# Nanobody design against a Rho RNA-BD domain-containing protein

Target, from Alphaproteobacteria: MNLQELKQKSPSELISQAEKLGIKNPSTLRKQEILFSILKKLADKNEQITGGGVLEVLQDGFGFLRAIESNYLPGPDDIYVSPSQIRKFGLRTGDSVEGEIRAPKDAERYFALLKVSQINFETPEKARNLKKHLII

Starting nanobody (both chains are numbered sequentially): QVQLQESGGGLVQSGGSLRLSCAASRNISIFLAMGWYRQAPGNQRELVASITIAGRTNYVDSVKGRFTISRDIAENTVYLQMNSLNPEDTAVYYCKGKQFDDDKDYDYWGKGTQVTVSS

In silico complex, binder last:
């Protein structure tokens, strides 16, 4: 299940999908609440969740993948990117990153990037080779 | 590998205040989230307050308006200011750091500090 594809669905489609997953009274929820409930149910079933955005690297070396619908500012669908991942793949602010994500866990407020599938529309290996002399 | 050490617990009368500190042995900016948990005798450990790496805070309903979580990144310390304490707040309070590194989650716990609120 891709996060961006799910976000593109109409409210009626999201409600229908939520009902199929056993989510109660989804029509009483805001769109974002429906989305999180669906993703949580899919994670409980061990279904892969994918997502992406444009990376902003912050001063302490971690980053967030920002969504276009938030004009790449902080938003509810931000995906945390660890410092190790940024170093490993030579990621920089402005890179478009797609991959496997997980839903927020206890006390967290962010999705987290598990695996990188694409960097600027290329595989991680090809993207890494193009940037290997720029790795920090 | 990161050590968390709580301090500031003790005995206080109902209506009183305490400030807990959680000192980390390394830079707290490695934590996706940090939080305070508490455990009263016979109960499960429960989240009280949390702060994310970006500074967003969250509180359990029973402490909203009375407790404040904050941090000082330069001192690698997280705080819990506890006001208007009542006996139901009596518990061991634990600091927790949640690190997500590459594709793995790591949890770090302090040893706990006792808070006792007398009536």
């Amino acid at each position: 299940m891709n996060l961006q594809e799910l976000k593109q669905k109409s409210p009626s489609e999201l409600i229908s999908q939520a009902e199929k997953l056993g989510i109660k009274n989804p029509s009483t929820l805001r769109k974002q609440e429906i989305l999180f409930s669906i993703l949580k149910k899919l994670a409980d079933k061990n279904e892969q969740i994918t997502g992406g955005g444009v990376l902003e690297v912050l001063q302490d070396g971690f980053g967030f993948l920002r969504a276009i619908e938030s004009n790449y500012l902080p938003g509810p669908d931000d995906i945390y990117v660890s410092p190790s991942q940024i170093r490993k793949f030579g990621l920089r602010t402005g890179d478009s990153v797609e991959g496997e994500i997980r839903a927020p866990k206890d006390a967290e407020r962010y999705f987290a990037l598990l695996k990188v599938s694409q960097i600027n529309f290329e595989t991680p290996e090809k993207a890494r080779n193009l940037k290997k002399h720029l790795i920090i | 590998q990161v050590q968390l050490q709580e301090s500031g617990g003790g005995l206080v009368q109902s209506g009183g205040s305490l400030r807990l500190s959680c000192a980390a042995s390394r830079n707290i900016s490695i934590f996706l989230a940090m939080g305070w948990y508490r455990q009263a005798p016979g109960n499960q450990r429960e989240l009280v307050a949390s702060i994310t790496i970006a500074g967003r805070t969250n509180y359990v309903d029973s402490v909203k308006g009375r407790f404040t979580i904050s941090r000082d990144i330069a001192e690698n310390t997280v705080y819990l200011q506890m006001n208007s304490l009542n006996p139901e707040d009596t518990a061991v309070y634990y600091c927790k750091g949640k690190q997500f590194d590459d594709d793995k989650d790591y949890d770090y716990w302090g040893k706990g500090t006792q808070v006792t609120v007398s009536s």

All structures and rankings here come from computation, with no affinities measured.

## Design 1

Problem: Binder F100, in CDR3, rests against target Y80, R102, A112, L113 and L114. How does F100->I fare?

Solution: It ranks far worse than the starting baseline, with no reliable placement on the target. A short, branched side chain probably cannot cover this patch as a flat ring does.

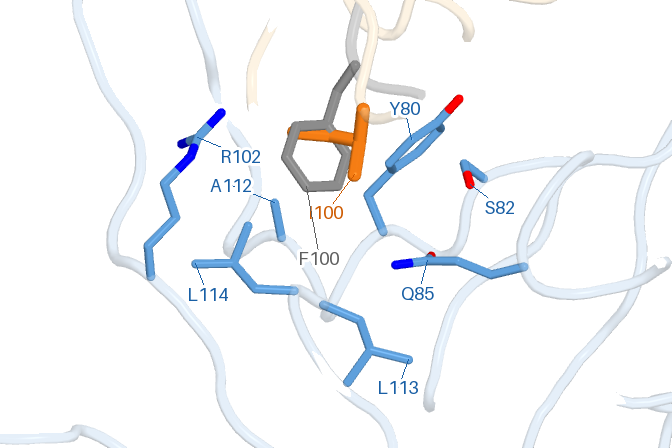
F100->I near target Y80, R102 and L113, with the old side chain gray, the new one orange and target residues blue. Each close-up shows one of several predicted models, with close polar atoms joined by dashes; the discussion ignores those that don't recur across predictions.

## Design 2

Problem: Binder I30 in CDR1 grazes target Y80, while in CDR2, I53 contacts F62 and A54 brushes Y110. What comes of I30->V, I53->L and A54->L?

Solution: The trio underperforms in silico, so the baseline stays. L53 meets target F62, F64 and Y80, and L54 meets F64 and Y110, but V30 has no stable partner. Binder T52 loses target Y110, hydrogen bond included, and framework L47 loses A107, which may outweigh the new packing.

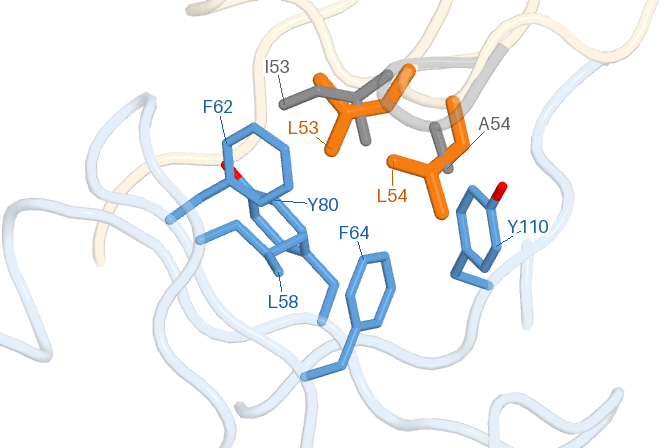
I53->L and A54->L beside target F62, F64, Y80 and Y110.

## Design 3

Problem: Binder L32, in CDR1, lies against target Y80 and E108. What does L32->Y do?

Solution: The design ranks far below the baseline, and its position on the target is uncertain. Tyrosine may be too bulky for this space.

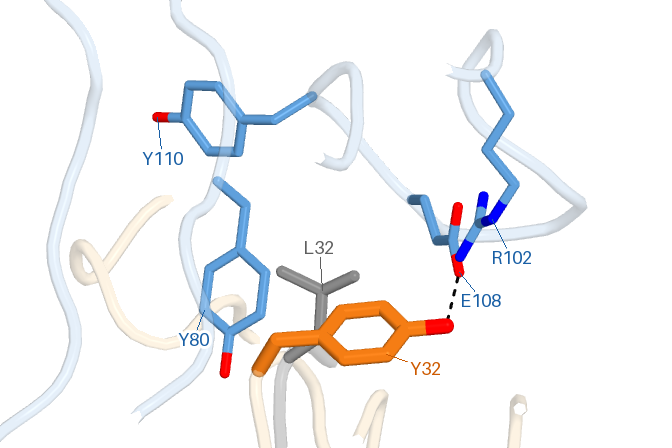
L32->Y near target Y80, E108 and Y110.

## Design 4

Problem: Binder D105, in CDR3, forms salt bridges with target R102 and K105 but also sits near negatively charged E108. How does D105->Y compare?

Solution: It underperforms badly in silico, yielding no trustworthy complex, and is dropped. Neutral tyrosine cannot form salt bridges, which likely costs more than easing the repulsion gains.

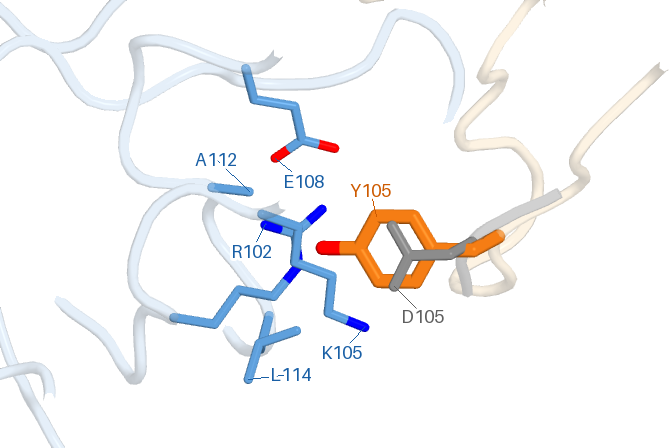
D105->Y overlaid on the baseline pose, with target R102, K105 and E108.

## Design 5

Problem: Binder I53 contacts target F62. In CDR3, D101 hydrogen-bonds to target S84, and D102 has backbone hydrogen bonds with S82 and Q85 and a salt bridge to K88. What follows from I53->Y, D101->A and D102->W?

Solution: The combination ranks far worse, without a dependable pose, and the baseline holds. Removing both acids from a polar patch is a plausible cause, though the tyrosine could also contribute.

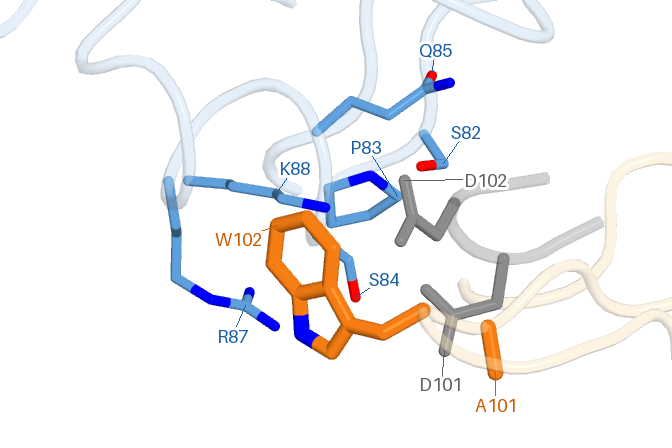
D101->A and D102->W overlaid on the baseline pose, with target S82, S84, Q85 and K88.

## Design 6

Problem: Binder D101 bonds to target S84, and binder D105 pairs with target R102 and K105. What happens with D101->F and D105->R?

Solution: This pair falls far behind the baseline and has no convincing placement. Arginine would bring positive charge to a positive patch, and phenylalanine cannot keep a side-chain hydrogen bond. Either could be responsible.

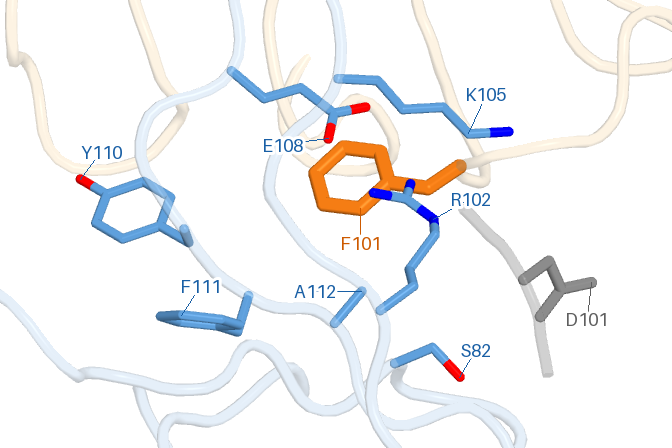
D101->F overlaid on the baseline pose, with target S82, R102 and K105.

## Design 7

Problem: Binder F100 spans the patch from target Y80 to L114, and binder D103, also in CDR3, touches L114. Where do F100->L and D103->E land?

Solution: They rank worse and are not kept. E103 reaches target K115 as well as L114, but L100 retains only Y80, and binder D102 loses its backbone hydrogen bonds with S82 and Q85. The ring may help seat the whole loop, although the two replacements are not separated here.

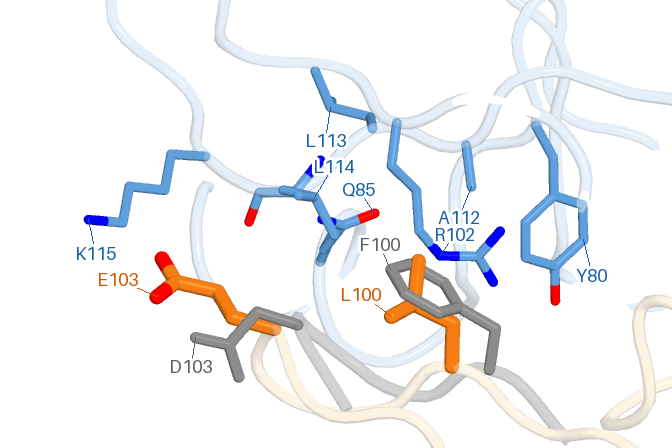
F100->L and D103->E near target Y80, L114 and K115.

## Design 8

Problem: Binder D105 bridges to target R102 and K105. What is the effect of D105->E, which keeps the charge and adds a methylene?

Solution: It ranks far worse than the baseline, with no well-defined complex. Charge alone appears insufficient: aspartate's length may be what places the acid between the target's basic groups.

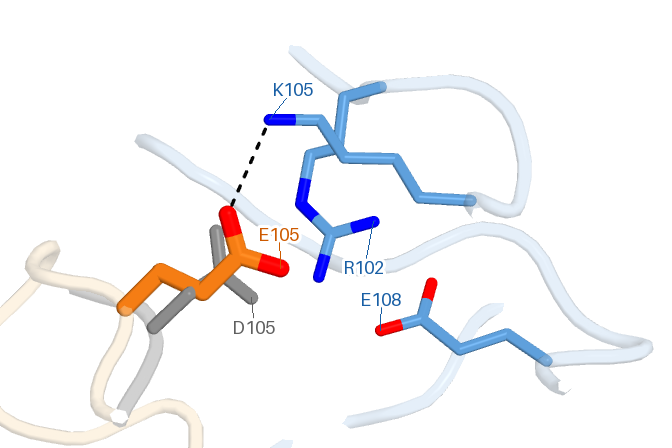
D105->E beside target R102, K105 and E108.

## Design 9

Problem: Binder L32 contacts target Y80 and E108, and binder D103 contacts L114. How does L32->Y perform alongside D103->M?

Solution: The pair underperforms by a wide margin in silico, its pose unresolved, and is discarded. L32->Y does the same alone, so this says little about methionine.

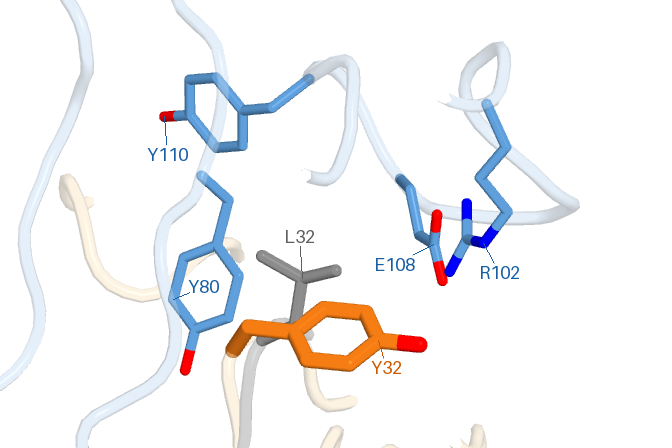
L32->Y overlaid on the baseline pose, with target Y80, E108 and Y110.

## Design 10

Problem: Binder A33 in CDR1 only skims target A107 and E108, N58 in CDR2 has no lasting contact, and F100 covers the patch around target Y80. What do A33->F, N58->Y and F100->H bring?

Solution: The design ranks better, and all three replacements enter the baseline. F33 lies against target D106, A107 and E108, and Y58 against R109. H100 keeps Y80 and A112 and hydrogen-bonds to the L113 backbone. Binder R56 no longer sits near like-charged target R109, although binder K98 now approaches target R102. Broader coverage of the target loop and the new hydrogen bond may both help, but their shares are unknown.

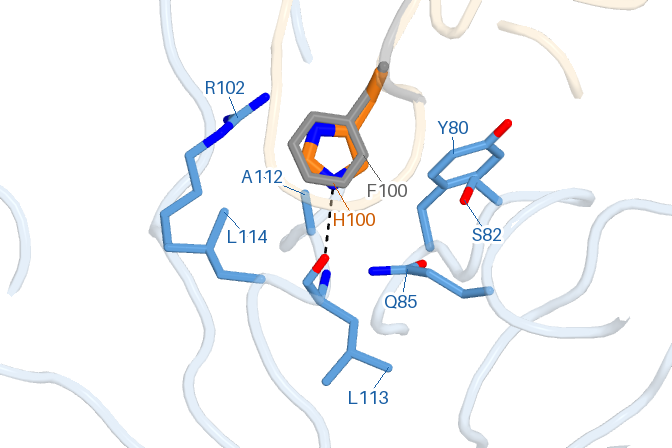
F100->H near target Y80, A112 and L113.

## Design 11

Problem: Binder S50, in CDR2, grazes target A107, while H100 contacts Y80 and A112 and bonds to the L113 backbone. What results from S50->Y and H100->F?

Solution: They rank far worse, leaving the baseline unchanged. Y50 hydrogen-bonds to target R109 and the A107 backbone, and F100 regains R102 and L114 but gives up the L113 bond. Binder F33 and K96 lose target D106, including K96's salt bridge, and K98 stops packing against E108. Tyrosine may displace that target loop, though the reversal at position 100 could matter too.

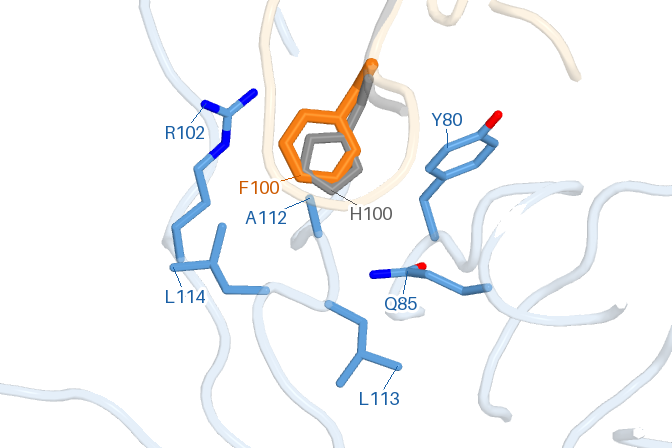
H100->F near target Y80, R102, A112 and L114.

## Design 12

Problem: In this baseline, binder D105 pairs with target R102 and lies near E108. How does D105->M fare?

Solution: Far worse is its ranking, with no credible pose, so aspartate stays. Methionine is long and uncharged, consistent with this site preferring a short acid.

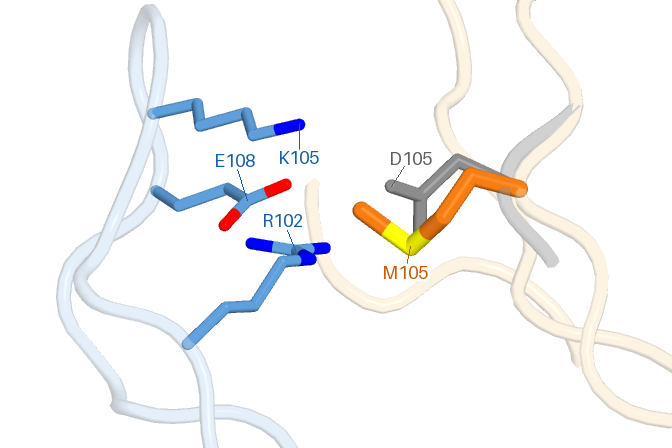
D105->M overlaid on the baseline pose, with target R102, K105 and E108.

## Design 13

Problem: Binder I53 now touches target F62 and Y80. What does I53->L do by itself?

Solution: It underperforms the baseline heavily in silico and cannot be placed reliably. Isoleucine's branching near the backbone may suit the shape of CDR2. The contacts offer no clear explanation, since leucine does reach these aromatic residues in design 2.

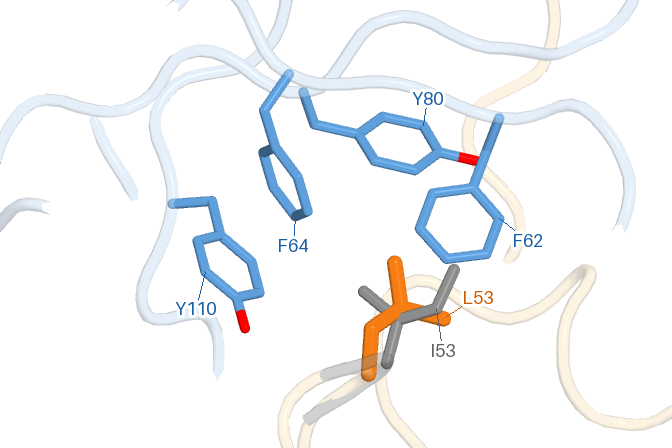
I53->L among target F62, F64, Y80 and Y110.

## Design 14

Problem: Binder I53 touches target F62 and Y80. K98, in CDR3, forms a salt bridge with target E108 near like-charged R102, and binder D102 engages S82, Q85 and K88. What about I53->F, K98->N and D102->L?

Solution: The set ranks far worse, has no settled pose and is left behind. It removes salt bridges and enlarges position 53 at once, so the cause cannot be pinned down.

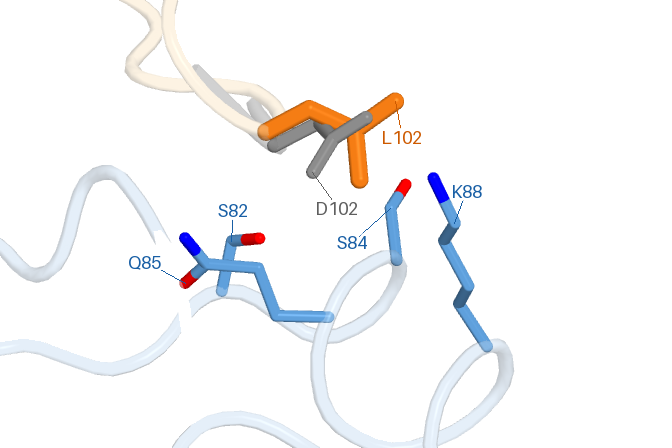
D102->L beside target S82, S84, Q85 and K88.

## Design 15

Problem: Binder A54 makes only glancing contact with target Y110. What changes with A54->E?

Solution: It outperforms the baseline in silico and is carried forward. E54 lies along target F64 and Y110, hydrogen-bonds to Y110 and forms a salt bridge with R66, while binder I53 also gains Y110. Glutamate seems to suit this mixed surface, with a carbon stem for the rings and a charged tip for the arginine, despite target D78 nearby.

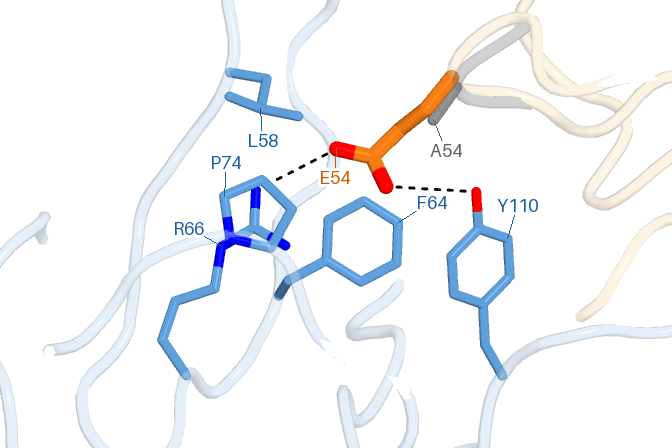
A54->E near target F64, R66 and Y110.

## Design 16

Problem: Binder L32 contacts target Y80, E108 and Y110, and binder K98 pairs with target E108 while sitting near R102. How do L32->V and K98->F compare?

Solution: Together they rank better and form the new baseline. V32 keeps the same partners. F98 rests against target K105 and E108, giving up the salt bridge but also the repulsion from R102. Binder D105 now packs against target K105 and is clear of E108. Fewer like-charge encounters may explain the gain, though neither replacement is tested alone.

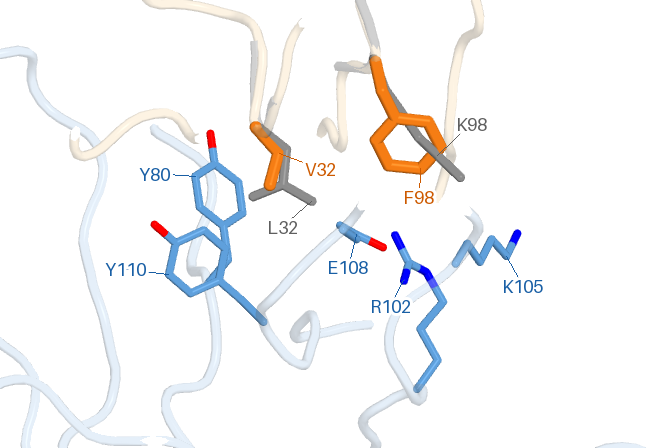
L32->V and K98->F near target Y80, K105, E108 and Y110.

## Design 17

Problem: Binder E54 engages target F64, R66 and Y110, and H100 contacts Y80, A112 and the L113 backbone. What comes of E54->D and H100->L?

Solution: The design ranks far below the baseline, with its placement in doubt. Aspartate may fall short of R66, and leucine offers neither a ring nor a side-chain hydrogen bond. Either loss could account for the drop.

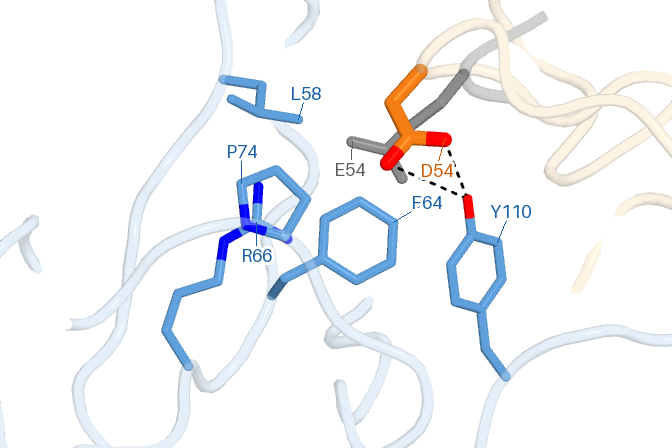
E54->D near target F64, R66 and Y110.

## What this target wants

Design 16 is the best overall, ranking far better than the start with a confidently predicted interface. It carries L32->V, A33->F, A54->E, N58->Y, K98->F and F100->H.

Final sequence: QVQLQESGGGLVQSGGSLRLSCAASRNISIFVFMGWYRQAPGNQRELVASITIEGRTYYVDSVKGRFTISRDIAENTVYLQMNSLNPEDTAVYYCKGFQHDDDKDYDYWGKGTQVTVSS

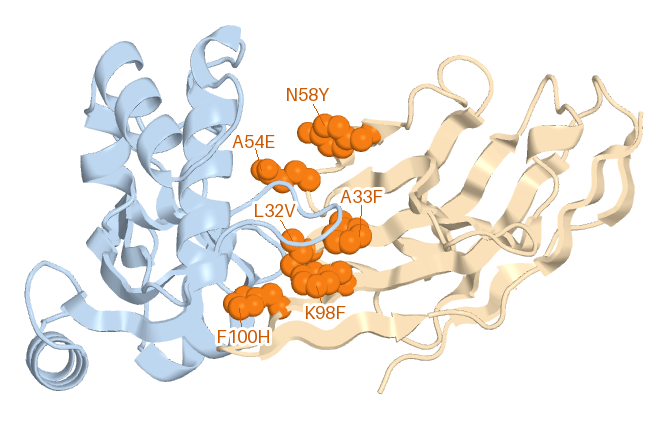
The final complex, with the target pale blue, the binder pale orange and side chains that differ from the start as orange spheres.

The predictions favor short acids in CDR3. The clearest case is binder D105, facing target R102 and K105, where even glutamate ranks far worse. Binder D101 and D102 serve the target's S82 to K88 stretch, though they are only ever replaced in combinations. Binder position 100 does best with a flat ring against target Y80 and A112, with histidine adding a bond to the L113 backbone.

Around target F62, F64 and Y110, the predictions favor isoleucine at binder position 53, glutamate at 54 to reach target R66, and an intact hydrogen bond from binder T52. Along the target loop from K105 to R109, they favor aromatics at binder positions 33, 58 and 98, each introduced with other replacements, and a compact aliphatic residue at 32.

The computed rankings argue against tyrosine at binder position 32, leucine at 53, aliphatic residues at 100 and any tested departure from aspartate at 105. They also discourage bulk that gains contacts while costing its neighbors theirs, as may happen with tyrosine at 50.